The target was RsbS, the RsbT antagonist protein from Thermomonosporaceae. Its site was a mostly helical surface where hydrophobic side chains lay among charged and polar ones, and the binder was a nanobody. A structure prediction model produced every structure and binding outcome described here, and none was measured.

Target sequence: MDRVPVLELDGVLLASIQTELTDATVVALQEDLLDRAAATGADGVVIDVSAVEVIDSYLARVLTEITLAVRMLAARTVVAGMRPAVAVTLVEMGLDLPGVETARSPAHALEMLARR

Starting nanobody: QVQLVESGGGSVQAGGSLRLSCAASGNTDDLKTFGWFRQAPGKEREGVAALIRSDGSTYYADSVKGRFTVSLDNAKNTVYLQMNSLKPEDTALYYCAALFLPARRLLLKPQAWLYWGQGTQVTVSA

Modelled complex:
């Protein structure tokens, strides 16, 4: 089972999503993010989806569930690098990311989080 | 499309019992976690109970432990909430909820849940 690495950069947690996820990998990532956010009092979490060109219904649902859960513990949650096709798919499925910020890239997300 | 439909609500005197049902339809094999929530008038929605499909693990709010039991009938894709020793404070609109992940964190926090039913009213009179 491949794990999604969680990096800590100056009080911000960063995870980059690749396309081949299973329930086990996704649950492990969610738990890692929640544990790290609780332990460090992270200022923000960046979920980088820039490597995702096309999103299927499974990835869309699990991304939404991870993001909602992380938002409960992190001061800010940013989804970075969302391609237009991915954004359209989320809207068509009725998946809203309330209270979640978006950024053009992981670098932009880090700049956004540094300002507060 | 996943649909959750609650039933079994009604009026009962304090000390009584009710059993709520939540029938799931649609892509139900993908649903891994079920929950019950409630919202009293003028209050925020709060978690009551949760159940993880794969191993049957259950979780309860402190206010209902020992009185309420959540269970699942996999054959019918129906989750139940048995409510015993009801109190007027249990009066609320009760909602069924579901997740696609077998998550074990934040199970009683409504903000972490994705799919919701329309709710069924429970009224407990003194």
């Amino acid at each position: 089972m491949d794990r999604v690495p969680v990096l800590e950069l100056d009080g911000v947690l960063l995870a980059s999503i690749q396309t081949e996820l299973t329930d086990a990998t996704v649950v492990a990532l969610q738990e890692d993010l929640l544990d790290r956010a609780a332990a460090t009092g992270a200022d923000g979490v960046v979920i980088d989806v820039s490597a995702v060109e096309v999103i299927d219904s499974y990835l869309a649902r699990v991304l939404t569930e991870i993001t909602l859960a992380v938002r409960m513990l992190a001061a800010r949650t940013v989804v970075a690098g969302m391609r237009p096709a991915v954004a359209v798919t989320l809207v068509e499925m009725g998946l809203d990311l309330p209270g979640v910020e978006t950024a053009r890239s992981p670098a932009h997300a880090l700049e956004m989080l540094a300002r507060r | 499309q996943v649909q959750l439909v609650e039933s079994g609500g009604g009026s009962v005197q304090a000390g009584g019992s009710l059993r709520l049902s939540c029938a799931a339809s649609g892509n139900t094999d993908d649903l891994k976690t079920f929950g019950w929530f409630r919202q009293a008038p003028g209050k925020e929605r709060e978690g009551v109970a949760a159940l993880i499909r794969s191993d049957g693990s259950t979780y309860y709010a402190d206010s209902v432990k020992g009185r309420f039991t959540v269970s699942l009938d996999n054959a019918k894709n129906t989750v139940y909430l048995q409510m015993n020793s009801l109190k007027p404070e249990d009066t609320a609109l009760y909602y069924c909820a579901a997740l696609f992940l077998p998550a074990r964190r934040l199970l009683l926090k409504p903000q972490a849940w994705l799919y919701w039913g329309q709710g069924t009213q429970v009224t407990v009179s003194a």

Residues are numbered sequentially along each chain, not by an antibody scheme. At the start, CDR3 supplied most of the interface. Its L101 lay against target V26, V27, V62 and E65, both F100 and L101 made backbone hydrogen bonds to target E65, and R105 formed a salt bridge with target D35. Binder L106, K109 and Q111 gathered around target M72. In CDR1, D30 and K32 paired with target R61 and D23, respectively.

A103L+Q111E ranked better than the starting design. Binder A103 had only grazed target Q30, and the longer leucine also brushed L34. E111 kept the glutamine's packing against target M72 and added a backbone hydrogen bond to R71, whose positive charge may have suited an acidic neighbor. Elsewhere, binder L101 gained packing with target Q30 and I66, and binder Y115 with target R61. Neither replacement was tested alone, and both were carried forward.

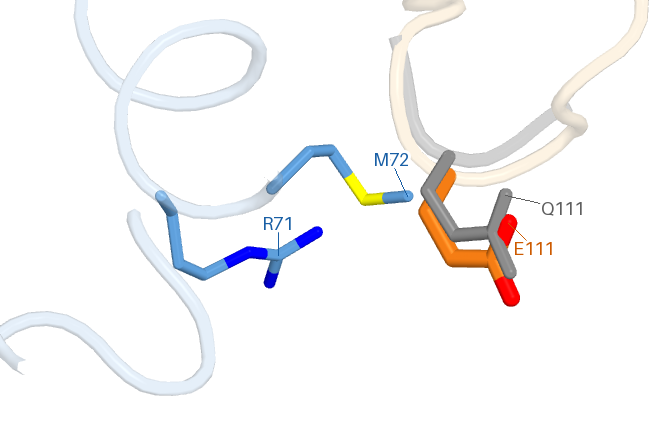
Q111E beside target R71 and M72, with the old side chain in gray, the new one in orange and target residues in blue. Each close-up shows one of several predicted models, with close polar atoms joined by dashes; a bond that most other predictions lack is treated as absent in the text.

R104L+R105L+L114M was strongly disfavored by the calculation relative to the best design so far. Binder R104 had hardly reached target E31, but R105 had rested on L34 and paired with D35, while L114 had lain against T64, E65 and L95. The mutant could not be placed reliably. Leucine cannot form a salt bridge, so losing the D35 pairing was one plausible cost.

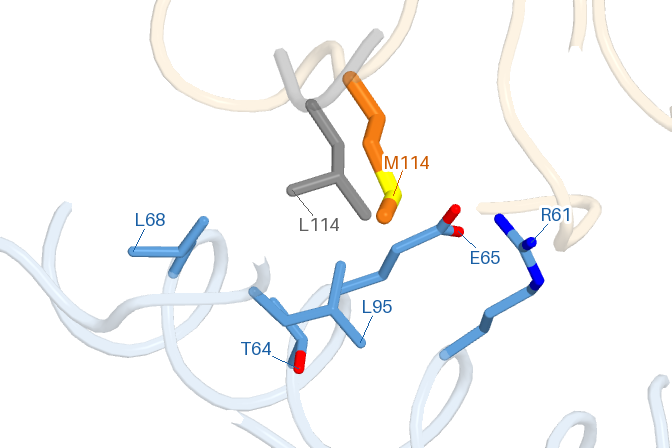
L114M with target R61, T64, E65, L68 and L95.

With F100W+Y115F, computed binding went down sharply. Both original rings had leaned on target R61, and Y115 had also hydrogen-bonded to it. No dependable pose emerged, but the larger tryptophan may have disturbed the backbone bond from position 100 to target E65, and phenylalanine lacked the tyrosine's hydrogen-bonding hydroxyl.

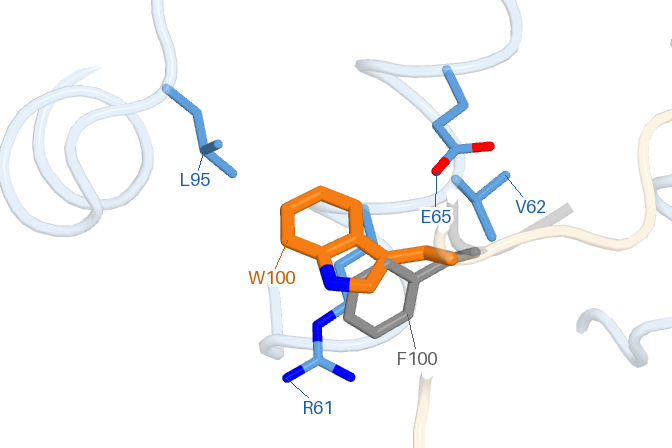
F100W among target R61, V62, E65 and L95.

L99N+F100Q+R104D was predicted to destabilize the complex greatly. Binder L99 and F100 had covered target E65 and R61, respectively, and the polar amides offered less nonpolar surface for that job. Aspartate at 104 also brought a negative charge to a position near target E31. Any of these could have mattered, since the mutant's own contacts were unresolved.

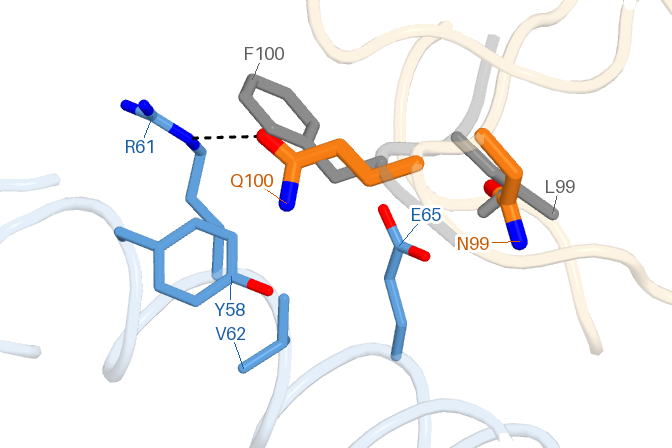
F100Q and L99N with target Y58, R61, V62 and E65.

The R105K+L114Q mutant ranked far worse. Lysine kept the charge that had paired with target D35 but lacked arginine's broad, flat hydrogen-bonding group. Glutamine put a polar amide where leucine had met target T64, E65 and L95. Keeping a positive charge at 105 was not enough in this combination, though without a credible pose the cause remained open.

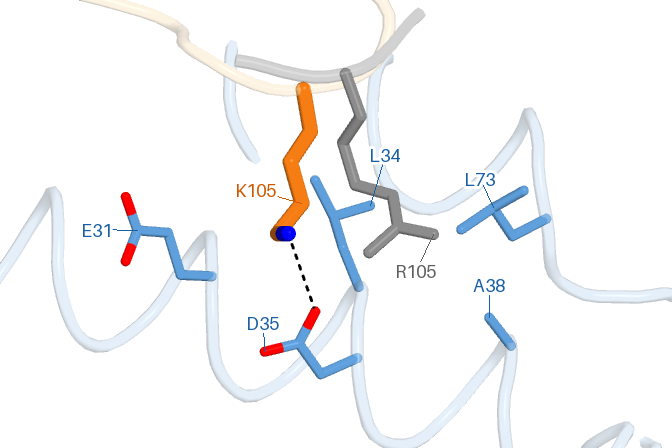
R105K near target E31, L34, D35, A38 and L73.

L101V+Y115R was computed to be highly unfavorable. Binder L101 had reached into a largely hydrophobic patch formed by target V26, Q30, V62 and I66, which the shorter valine probably filled less well. Arginine at 115 replaced a ring that had engaged target R61 with a charge likely to repel it. The model settled on no convincing arrangement.

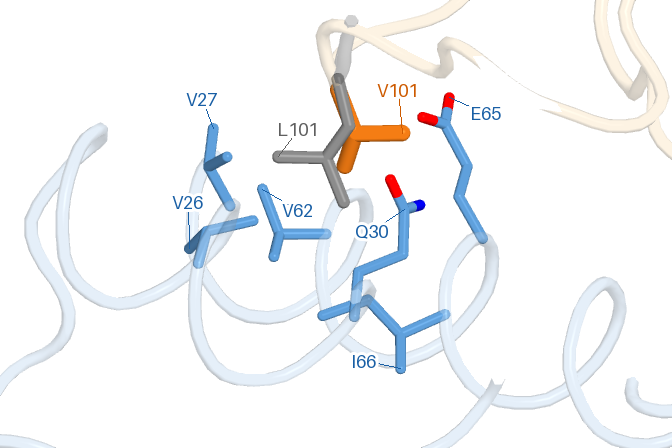
L101V amid target V26, V27, Q30, V62, E65 and I66.

Computed binding fell steeply for P102Y+K109W. Binder P102 had sat against target V27, and K109 against target M72. The large aromatic replacements may have crowded these spots, and removing proline may have loosened the loop, but the predicted complex was too uncertain to tell.

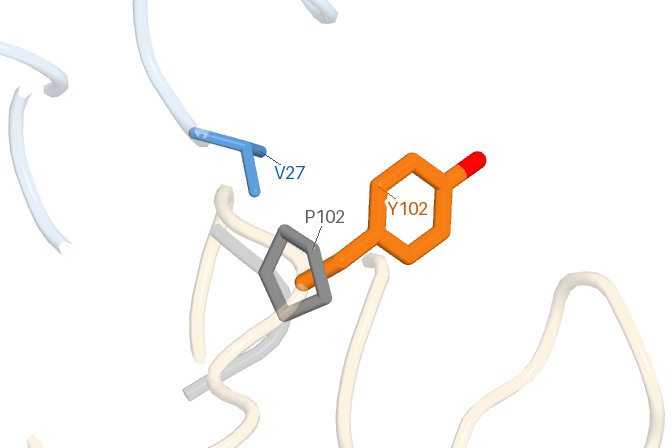
P102Y next to target V27.

The calculation heavily disfavored L99Y+R105L. Tyrosine introduced a bulky ring where binder L99 had touched target E65. Leucine at 105 could in principle still meet target L34, but could not pair with D35. No trustworthy pose was found, and as with the earlier R105L mutant, the effect of the lost charge was not isolated.

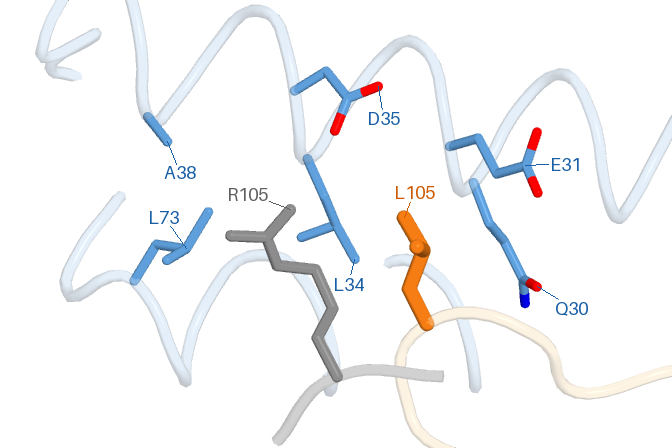
R105L with target Q30, E31, L34, D35, A38 and L73.

N27W+E111Q+L114E ranked much worse than the best design so far. In CDR1, tryptophan replaced an asparagine that had hydrogen-bonded to target R61, while E111Q restored the starting residue beside target M72. The mutant's placement was unreliable, but L114E was a reasonable suspect, because it put an acid where leucine had contacted the target's acidic E65 and hydrophobic L95.

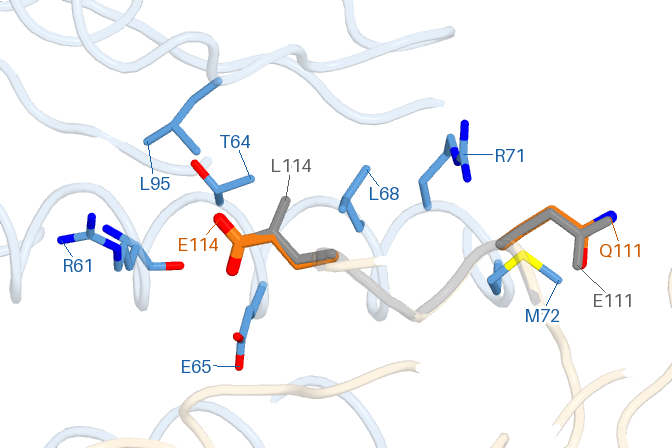
L114E and E111Q with target residues including T64, E65, R71, M72 and L95.

L101K+P102L+L114K was predicted to be severely destabilizing. Both leucines had occupied partly hydrophobic surroundings, L101 by target V26, V62 and I66, and L114 by target L95. Burying lysine in either place would probably be costly, and the proline against target V27 was lost as well. New contacts could not be assigned with confidence.

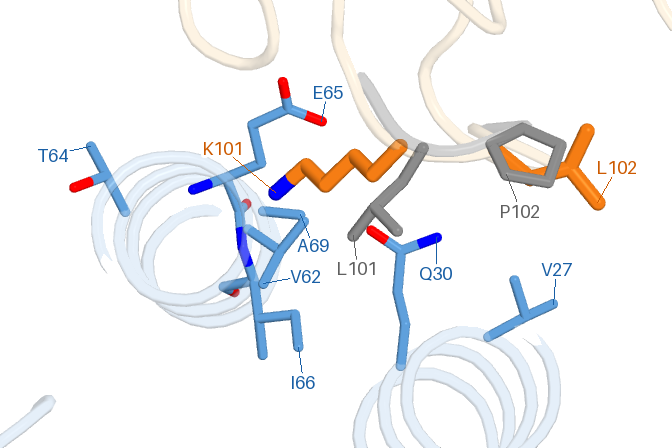
L101K and P102L, laid onto the earlier design's pose, with target V27, Q30, V62, E65 and I66.

T33A+L99R+A112I was favored by the calculation. Binder L99 had simply rested against target E65, whereas arginine kept that packing and added a salt bridge to E65 and a hydrogen bond to Q30. Its long stem and charged tip apparently suited this polar spot. Binder A112 had made no lasting contact, but isoleucine reached target A69. Position 33 in CDR1 had no consistent contact before or after. Target Q30 also gained a backbone hydrogen bond with binder P102 and packing from L103. All three replacements entered the best design so far, their separate contributions unknown.

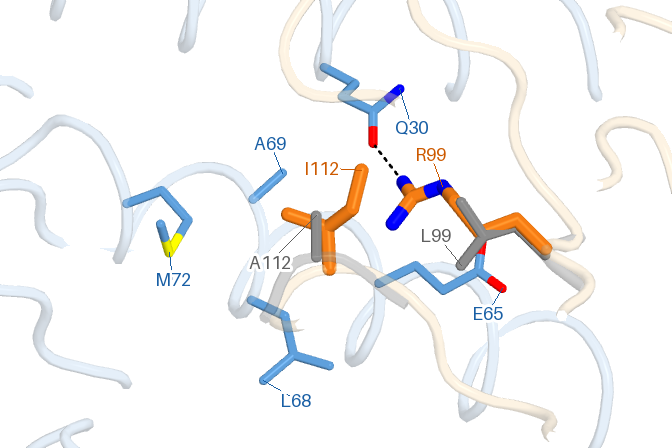
L99R and A112I with target Q30, E65, L68, A69 and M72.

Against that design, D30S+F100Y+E111Y ranked far worse. Binder D30 no longer held a stable target contact, while F100 had lain against target Y58 and R61, and E111 against M72. The added hydroxyl at 100 or the lost negative charges may have mattered, but the mutant had no reliable pose and the old contacts gave no clear explanation.

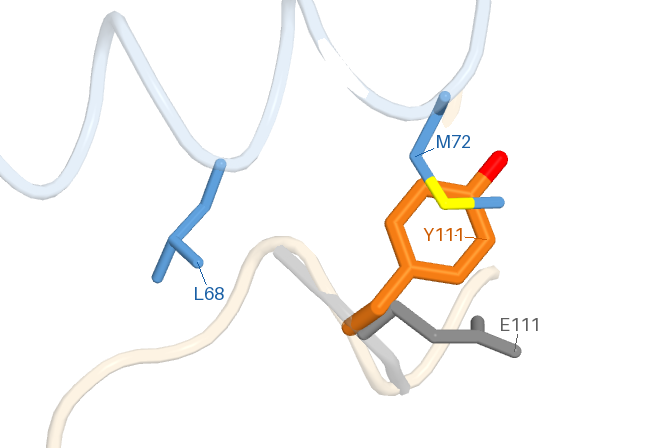
E111Y, laid onto the earlier design's pose, beside target L68 and M72.

R105G+E111Y sent computed binding far down. Glycine gave up both the arginine's packing against target L34 and its salt bridge with D35. Tyrosine at 111 still met target M72, and binder L103 picked up packing with L34. The contacts pointed toward the missing arginine, perhaps compounded by glycine's flexibility, although a cost from E111Y could not be excluded.

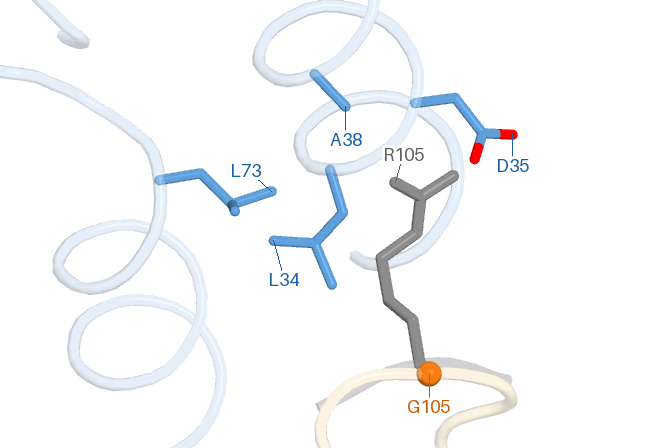
R105G near target L34, D35, A38 and L73.

R99Y+Y115W was computed to be very unfavorable. Tyrosine could not reproduce the salt bridge between binder R99 and target E65, and might not have reached Q30. Tryptophan at 115 changed both the size and the hydrogen-bonding geometry of the ring beside target R61. These remained inferences, as the binding mode was undetermined.

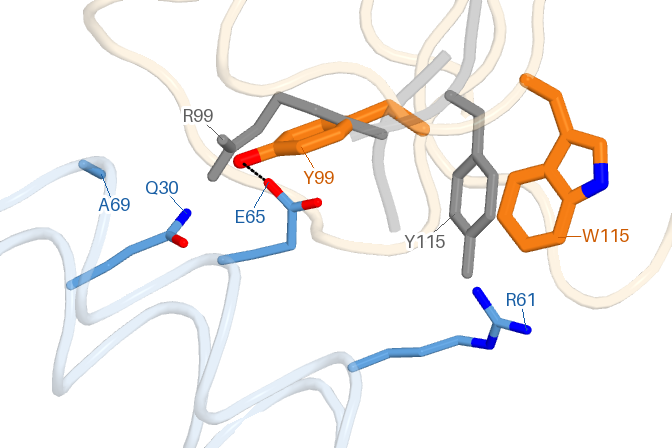
R99Y and Y115W with target Q30, R61, E65 and A69.

L101E+R104L+Y115F was predicted to destabilize the complex markedly. Glutamate brought a charge to the position facing target V26, V62 and I66. Binder R104 had by then formed its own salt bridge with target D35, which leucine could not keep, and Y115F again removed the hydroxyl near target R61. No well-defined pose was available to distinguish these costs.

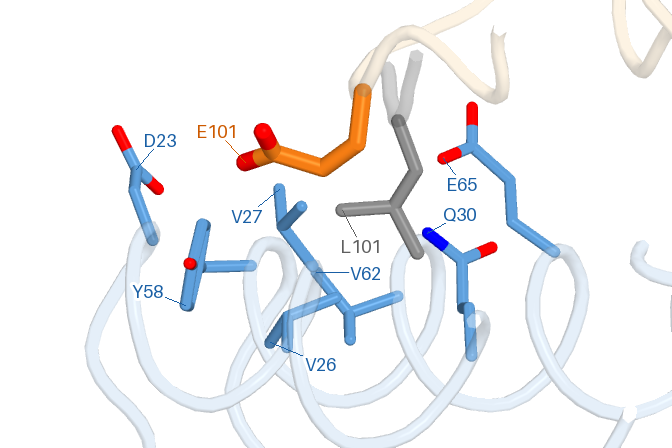
L101E among target D23, V26, V27, Q30, Y58, V62 and E65.

The best design overall carried T33A+L99R+A103L+Q111E+A112I. It ranked far better than the start, and its predicted interface was moderately confident.

Final nanobody: QVQLVESGGGSVQAGGSLRLSCAASGNTDDLKAFGWFRQAPGKEREGVAALIRSDGSTYYADSVKGRFTVSLDNAKNTVYLQMNSLKPEDTALYYCAARFLPLRRLLLKPEIWLYWGQGTQVTVSA

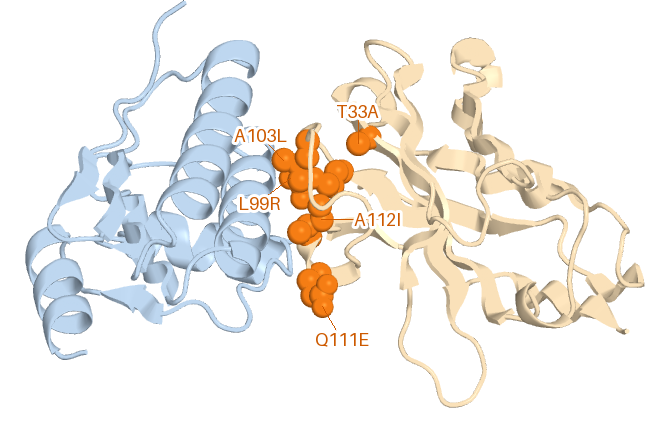
The whole final complex, with the target in pale blue, the binder in pale orange and the side chains that differ from the start as orange spheres.

The predictions favored a binder whose CDR3 combined close hydrophobic packing with arginines facing the target's acids. At the center, this meant leucine at 101 against target V26, V62 and I66, proline at 102 on V27, and backbone hydrogen bonds from positions 100 and 101 to E65. Binder R99 paired with target E65, and R104 and R105 with D35, while phenylalanine at 100 and tyrosine at 115 engaged target R61. Aliphatic residues completed the surface, with binder L103 at target Q30, L106 at M72 and L73, I112 at A69 and L114 at L95. Binder K109 and E111 also lay against M72.

The calculation disfavored mutants that shortened or charged position 101, replaced the arginine at 105 or the leucine at 114, put tyrosine at 99, or altered the rings at 100 and 115 even modestly. Because every mutant combined replacements, these cautions apply most firmly to the combinations tried. The favored ones left the central contacts in place and included longer side chains at 99, 103 and 112, where the target had more surface or a polar partner within reach.